# A nanobody against a Thermoproteus NifX family protein

The target was a NifX family iron-molybdenum cluster-binding protein from Thermoproteus.

Target sequence: MELGITASADGYVFPGHFAHADKFYIYEYDGRGVRLVEVRENPLSRASDLDTEGHAHVGPRAHGVAKYSWLRENALPDVEVIIATAACQTSVDYFTSEGVRVLFTDPAPINMLEKYMGENAEELNRVLGYAD

Starting nanobody, numbered sequentially along the chain: QVQLVESGGSLVQPGGSLRLSCAASGRLFFINYVGWFRQAPGKEREFVAAINWFGGTTNYADSAKGRFTLSRDNTKNTVYLQMNSLKPDDTAVYYCAASQTGRNPTRESNYQYWGQGTQVTVSS

This is the structural model for those sequences.
């Protein structure tokens, strides 16, 4: 099971709406522990940085469902669970309809969340509905 | 682990108002709902209201609709229950609870963390 944790550039769970995160930390979860597989840059973060300067409509400027569909396809195609601090209802509804769970947590250091997940697999299994 | 602390319970006259607070402390991993339940003497604990942690969508018991308002202050990690037009039947211990599941927020079995409760008494 692939988990996508939203992140700030300085290694915290991103304190805002997950679509604006700097990065995504991709973990594999096997029912017992988590393993970091990849750290991805968020394409929407880079697009936001360019929007105010150039008016170049490079990258996605879509709103609502189209924005989240684009994000899933281009950044999170393999992710089954998103872990974030905040989301709007439209994004939760979209990802849920595509079979992606959205879980919420405090903004914390990513390494602290990683340790918590590894030490609390029984809780994580209950939250995810992970069957033995 | 999440720790929940209720406050604001007191004695109030019928028709009065009261604001309860639920402050979450410790680590808040995998929380979907924060809810209020109440238990009157000799009665089963019953659902009052719940709010989605992320989106602010609220659910109210029929007894609370139109009189109670649930809100969240993200800057303080606090959920508020504003209770207006209080009646003697509202007398109970009010419990804050947090759910890690996206399941029906009106069922107390879906809540994993519970506060110790705050007493609300509506009497002359």
């Amino acid at each position: 099971m692939e988990l996508g944790i939203t992140a700030s550039a300085d290694g915290y769970v991103f304190p805002g709406h997950f679509a604006h995160a700097d990065k995504f930390y991709i973990y594999e979860y096997d029912g017992r522990g988590v393993r970091l597989v990849e750290v991805r840059e968020n394409p929407l973060s880079r697009a936001s940085d360019l929007d105010t300067e150039g008016h170049a409509h490079v990258g996605p400027r879509a709103h609502g469902v189209a924005k989240y569909s684009w994000l899933r396809e281009n950044a999170l195609p393999d992710v089954e669970v998103i872990i974030a601090t905040a989301a709007c209802q439209t994004s939760v509804d979209y990802f849920t309809s595509e079979g992606v769970r959205v879980l919420f947590t405090d903004p914390a250091p990513i390494n602290m969340l990683e340790k918590y997940m590894g030490e609390n697999a029984e809780e994580l299994n209950r939250v995810l509905g992970y069957a033995d | 682990q999440v720790q929940l602390v209720e406050s604001g319970g007191s004695l109030v006259q019928p028709g009065g108002s009261l604001r309860l607070s639920c402050a979450a402390s410790g680590r808040l991993f995998f929380i979907n709902y924060v809810g209020w339940f109440r238990q009157a003497p000799g009665k089963e604990r019953e659902f009052v209201a719940a709010i989605n942690w992320f989106g602010g969508t609220t659910n109210y018991a029929d007894s609370a609709k139109g009189r109670f308002t649930l809100s969240r202050d993200n800057t303080k990690n606090t959920v508020y229950l504003q209770m207006n037009s209080l009646k003697p039947d509202d007398t109970a211990v009010y419990y804050c609870a947090a759910s890690q599941t996206g399941r029906n927020p009106t069922r107390e079995s879906n809540y994993q963390y519970w506060g110790q409760g705050t007493q609300v008494t509506v009497s002359s």

All structures, and all calls on whether a mutation strengthened, weakened or preserved binding, came from computation rather than measurement.

## Contacts across the CDRs

Evaluated L28H+I31Y+W53F+F54M. Predicted verdict: a loss against the starting design. Binder L28 had made backbone hydrogen bonds with target T105 and D106, and I31 with target F104. In CDR2, F54 had rested against target V92 and F104, while W53 only grazed F104. The mutant could not be placed reliably, so the contacts did not show which mutation mattered.

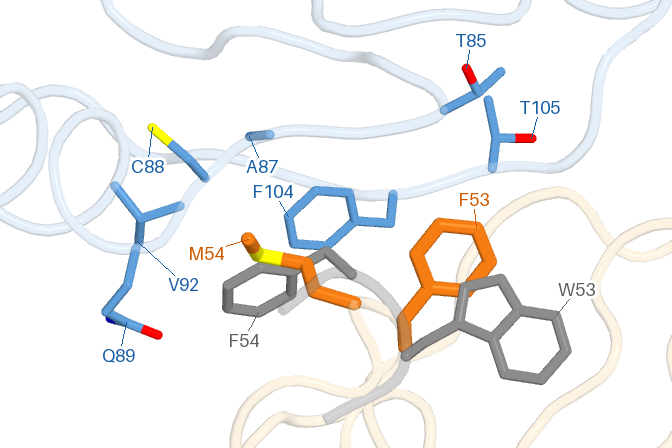
Binder F54M and W53F near target A87, Q89, V92 and F104, with old side chains gray, new ones orange and target residues blue. In every panel, a dashed line is a polar contact in that particular model; a bond that most other predictions lack is treated as absent in the text.

Introducing F30S+F54W+Y113M brought a predicted decline in binding. Binder F30 had occupied a hydrophobic pocket formed by target I83, L103, L113, Y116, M117, L124 and V127, whereas binder Y113 was peripheral. Serine is small and polar, so an underfilled pocket was a plausible cause, but the mutant's pose was uncertain and F54W could also have contributed.

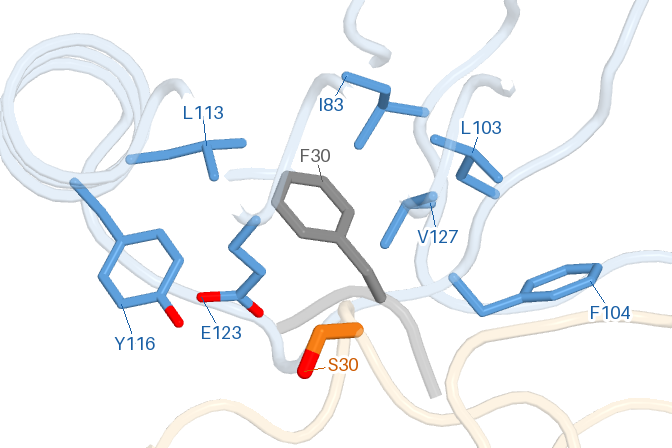
F30S, laid onto the earlier design's pose, among target I83, L103, L113 and Y116.

The effect of T57R+Q100N was reduced predicted engagement of the target. Binder Q100, in CDR3, had hydrogen-bonded to target E123 and R126 and touched V127; T57 had only brushed target Q89. Asparagine, one carbon shorter than glutamine, may have fallen short of those partners. No dependable pose emerged to test this, and the starting sequence remained the working design.

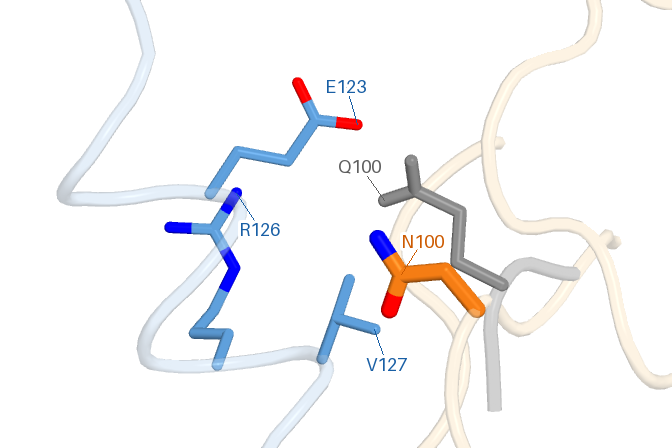
Q100N beside target E123, R126 and V127.

Model output for F29W+T57L was improved binding. Binder F29 had lain against target L113 and Y116, and the broader tryptophan also covered T105, A108 and M112. In CDR2, L57 reached target V92 and T96, where threonine had made little contact. Added nonpolar contact probably helped, though the two mutations' shares were not separated. Both entered the working design.

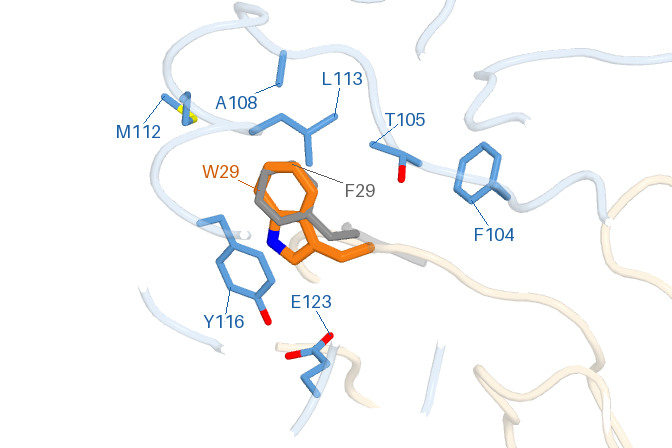
F29W against target T105, A108, M112, L113 and Y116.

## CDR2 and the loop around target A87

Binding computed for F54G was weaker than for the working design. Binder F54 had nestled among target T85, A86, A87, V92, V102, L103 and F104. Glycine left only faint contact with part of that surface, and binder L28 and N32 lost contacts with target F104 and L103, respectively. The ring's packing had apparently gone with too little to replace it, and F54 was retained.

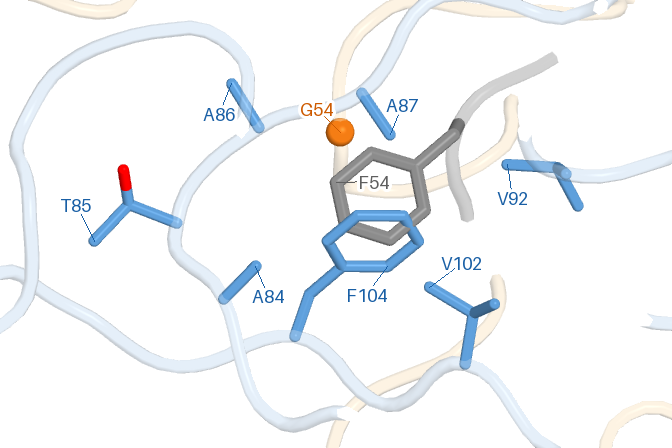
F54G beside target T85, A86, A87, V92 and F104.

After F54G+G55T+Q112D, the binder was predicted to bind more tightly. This time G54 formed a backbone-to-backbone hydrogen bond with target A87. Binder T55 contacted target A87 and hydrogen-bonded to Q89, which the old glycine had scarcely reached. In CDR3, D112 turned a simple contact with target R126 into a salt bridge, and binder W53 also gained a hydrogen bond to target D106.

Since F54G alone had been unfavorable, the gain depended on one or both accompanying mutations. Polar contacts seemed to compensate for the missing ring, and all three mutations were carried forward.

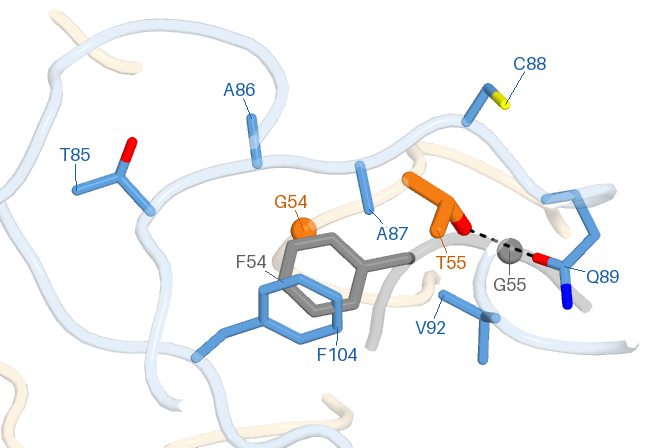
F54G and G55T along target A86, A87, C88 and Q89.

Evaluated G54D+L57P+T101I+Y113V. Predicted verdict: a large loss. Binder G54 had held the bond to target A87 and L57 had leaned on target Q89, while T101 and Y113 were marginal. Aspartate may have crowded the close backbone approach, or proline may have distorted CDR2. The complex was too uncertain to tell, and the design was set aside.

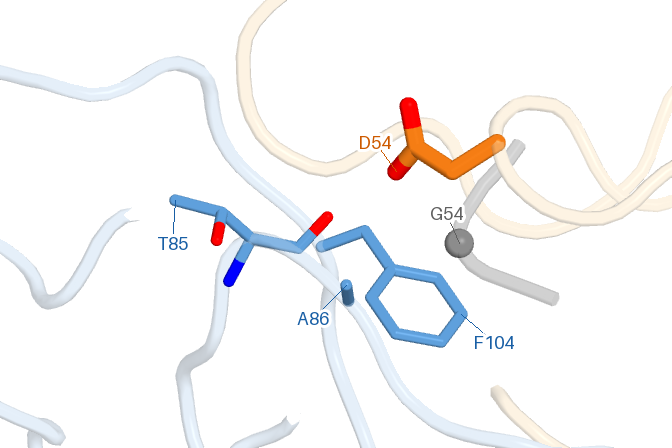
G54D near target T85, A86 and F104.

## Side chains in CDR1 and CDR2

Introducing W29F+Y113W produced essentially no shift in predicted binding. Phenylalanine at binder position 29 touched the same target residues as tryptophan had: A108, M112, L113 and Y116. Binder W113 found no lasting partner, but tyrosine there had only skimmed target E123. Either ring therefore appeared adequate at position 29 in this background. The working design kept W29 and Y113.

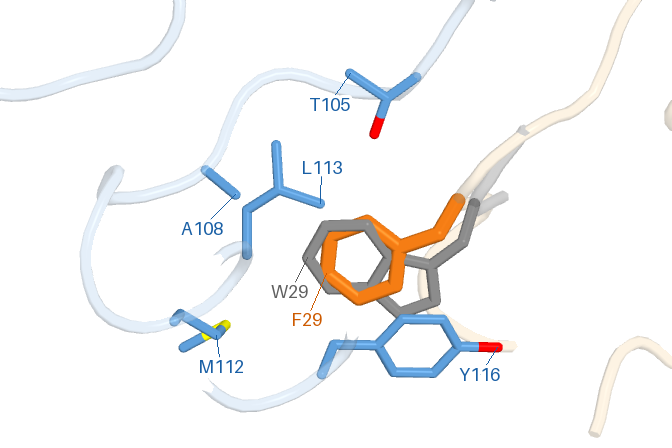
W29F against target A108, M112, L113 and Y116.

The effect of G54T+L57Y was sharply reduced predicted engagement. Binder T54 preserved the backbone bond to target A87 and added contact with A86 and A87. However, Y57 largely lost leucine's contact with target Q89, and binder W53 lost its hydrogen bond to target D106. The bulkier residues may have shifted CDR2, although these modest changes did not fully explain so large a drop. Neither mutation was kept.

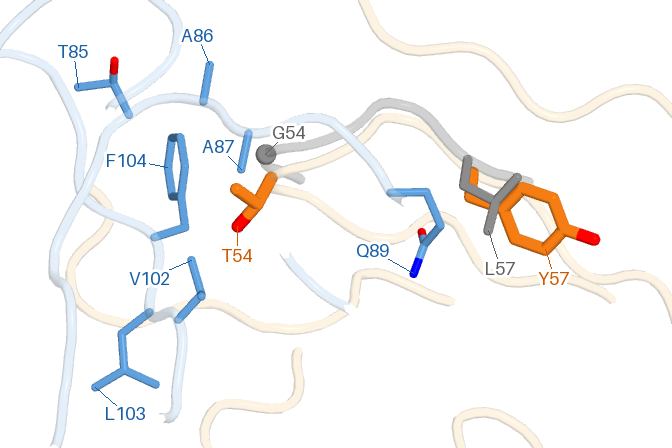
G54T and L57Y near target A86, A87, Q89 and F104.

Model output for L28V+F30Y was severely impaired binding. Binder L28 had bonded through its backbone to target T105 and D106, and F30 had filled the hydrophobic pocket. Tyrosine would bring a hydroxyl into that mostly nonpolar space, which can be costly without a hydrogen-bond partner. With no trustworthy pose and two mutations together, this remained an inference. Both were dropped.

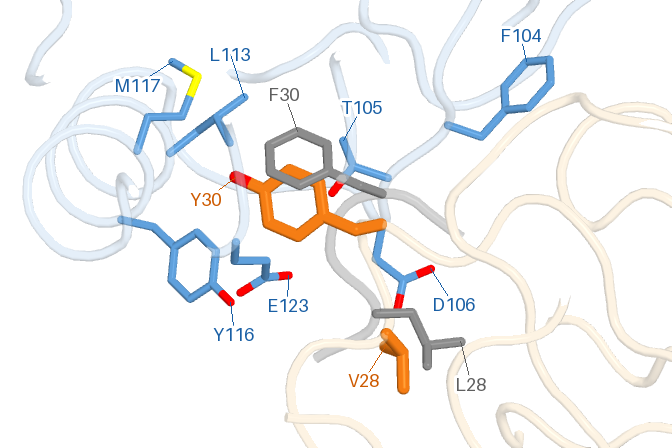
F30Y and L28V, laid onto the earlier design's pose, near target D106, L113, Y116 and M117.

Binding computed for W53R was tighter. Binder W53 had hydrogen-bonded to target D106, and arginine formed a salt bridge with the same carboxylate. Binder R27 also gained contact with target D106. As a lone mutation, W53R could take the credit, most likely because a flexible, positive side chain suited this acidic residue better than a neutral ring. It joined the working design.

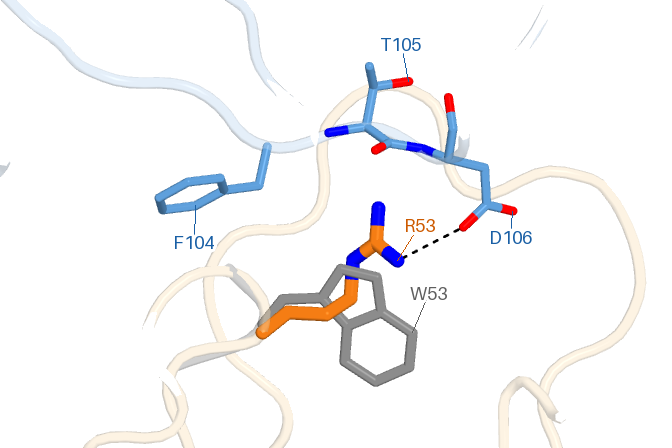
W53R beside target F104, T105 and D106.

After F30R+G54E+T55S, the binder was expected to bind far more loosely. The mutations replaced the pocket-filling F30, the G54 that bonded to target A87, and the T55 that contacted target Q89 and F104. Burying arginine's charge among hydrophobic residues would be expensive, and glutamate may have crowded the CDR2 contact. No credible pose distinguished these explanations, and the working design stood.

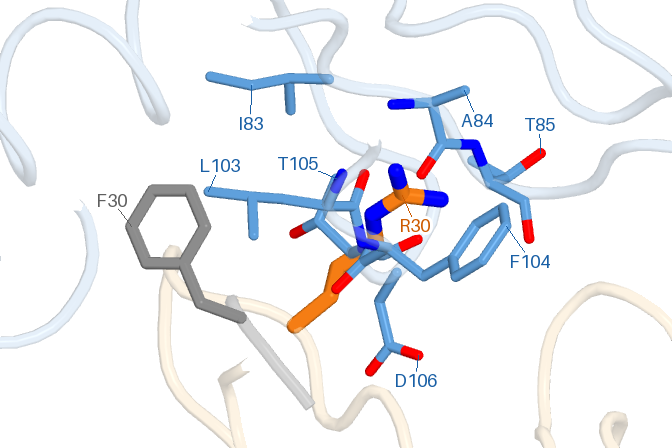
F30R, laid onto the earlier design's pose, near target I83, L103 and F104.

Evaluated L28V+F30W+Y113S. Predicted verdict: a loss. Binder V28 retained leucine's bonds to target T105 and D106, as might be expected of backbone contacts. W30 stayed in the pocket, additionally reaching target E123 and V127 and bonding to the F104 backbone, while S113 made no steady contact. Binder N32, however, lost its hydrogen bond to the backbone of target V102. The larger ring may have nudged CDR1, but the contacts gave no clear explanation. The design was not adopted.

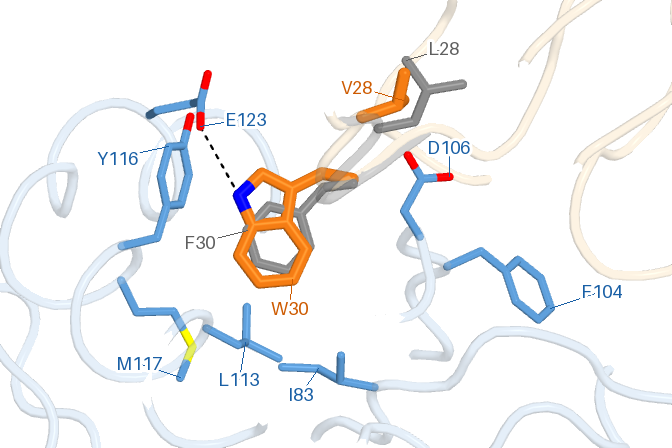
F30W and L28V near target I83, F104, D106, L113 and Y116.

Introducing L28R+F30S brought a steep predicted decline in binding. Binder R28 gained a salt bridge with target D106 but lost the backbone bonds to T105 and D106. S30 left the pocket nearly empty, only grazing target L103, F104 and V127. Binder R27 also lost its contacts with target D106, P107 and A108. One new charge pair apparently could not replace the ring and the backbone pairing, and both mutations were discarded.

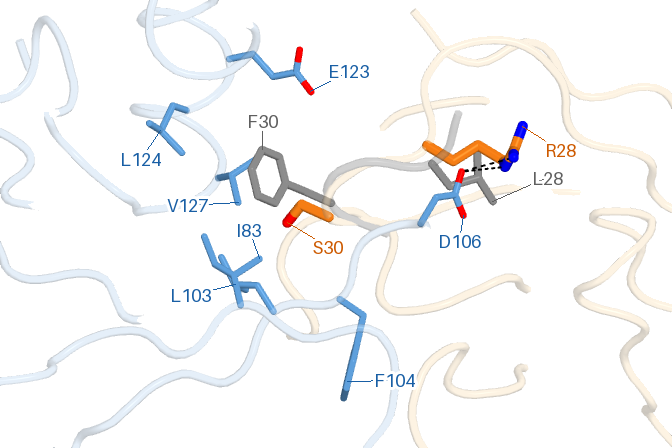
F30S and L28R near target I83, L103, F104, D106 and V127.

## The CDR3 and CDR2 flanks

The effect of G56D+Q100R+G102P+R103D was greatly improved predicted engagement. Binder Q100 had hydrogen-bonded to target E123 and R126. R100 instead formed a salt bridge with E123 and a hydrogen bond to target Y116, while still touching V127. Two previously unengaged CDR3 positions also joined the interface: P102 settled against target R101 and L103, and D103 formed a salt bridge with target R101. Binder D56, like the glycine before it, had no steady partner.

Matching charges probably helped, and proline may have stiffened the loop, but no mutation was tested alone. All four entered the working design.

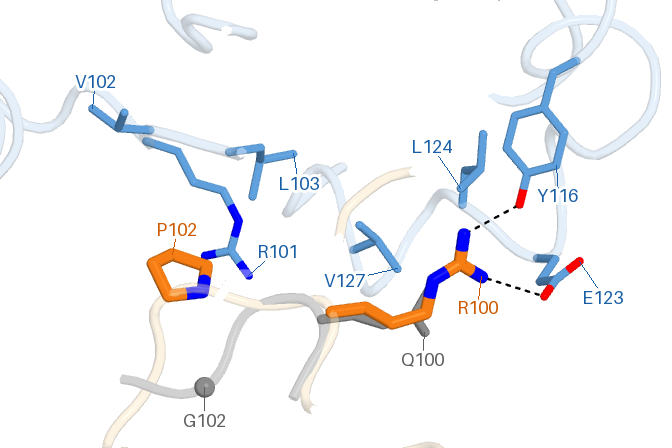
Q100R and G102P near target R101, L103, Y116, E123 and V127.

Model output for G54A+T55S+L57F was strongly impaired binding. Binder A54 touched target A86 and F104 but lost the backbone bond to A87. S55 kept the hydrogen bond to target Q89 while trading contacts with A87 and F104 for one with C88. F57 met target Q89 as leucine had. Even a methyl group at position 54 may have disturbed the loop's fit, although the other mutations could share the blame. None was kept.

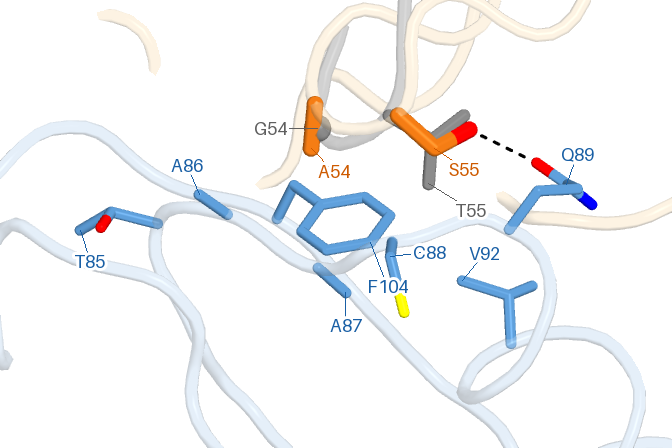
T55S and G54A along target A86, A87, C88, Q89 and F104.

## The assembled interface

The best design overall carried F29W+W53R+F54G+G55T+G56D+T57L+Q100R+G102P+R103D+Q112D. It was predicted to bind far better than the starting nanobody, with a confidently modelled interface.

Final sequence: QVQLVESGGSLVQPGGSLRLSCAASGRLWFINYVGWFRQAPGKEREFVAAINRGTDLTNYADSAKGRFTLSRDNTKNTVYLQMNSLKPDDTAVYYCAASRTPDNPTRESNYDYWGQGTQVTVSS

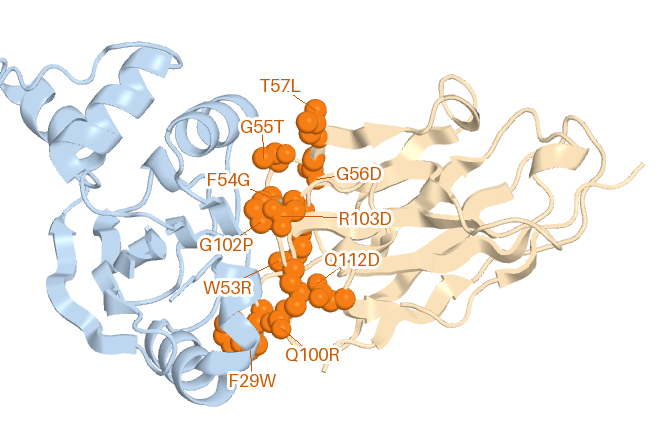
The whole final complex, with the target pale blue, the binder pale orange and side chains that differ from the start shown as orange spheres.

## What this target wants from a binder

The predictions favored a hydrophobic anchor in CDR1, with binder F30 in the pocket lined by target I83, L103, L113, Y116, M117 and L124. Every design carrying serine, arginine, tyrosine or tryptophan there fared worse, though always alongside other mutations. Position 29 accepted either tryptophan or phenylalanine. Around these rings, binder residues 28 and 30–32 hydrogen-bonded to the target between V102 and D106, largely through backbone atoms.

In CDR2, the predictions favored arginine at position 53, facing target D106, and G54 together with T55 and L57 along target A87 and Q89. Glycine was unfavorable as a lone replacement for F54. Once the loop bonded to target A87, however, every design that restored a side chain at 54 did much worse, again with other mutations present.

In CDR3, the favored designs matched the target's charges, with binder R100 opposite target E123, D103 opposite R101 and D112 opposite R126, while P102 added nonpolar contact. The predictions argued against polar or charged groups in the F30 pocket, extra bulk at the G54 contact, and giving up CDR1's backbone pairing for a salt bridge.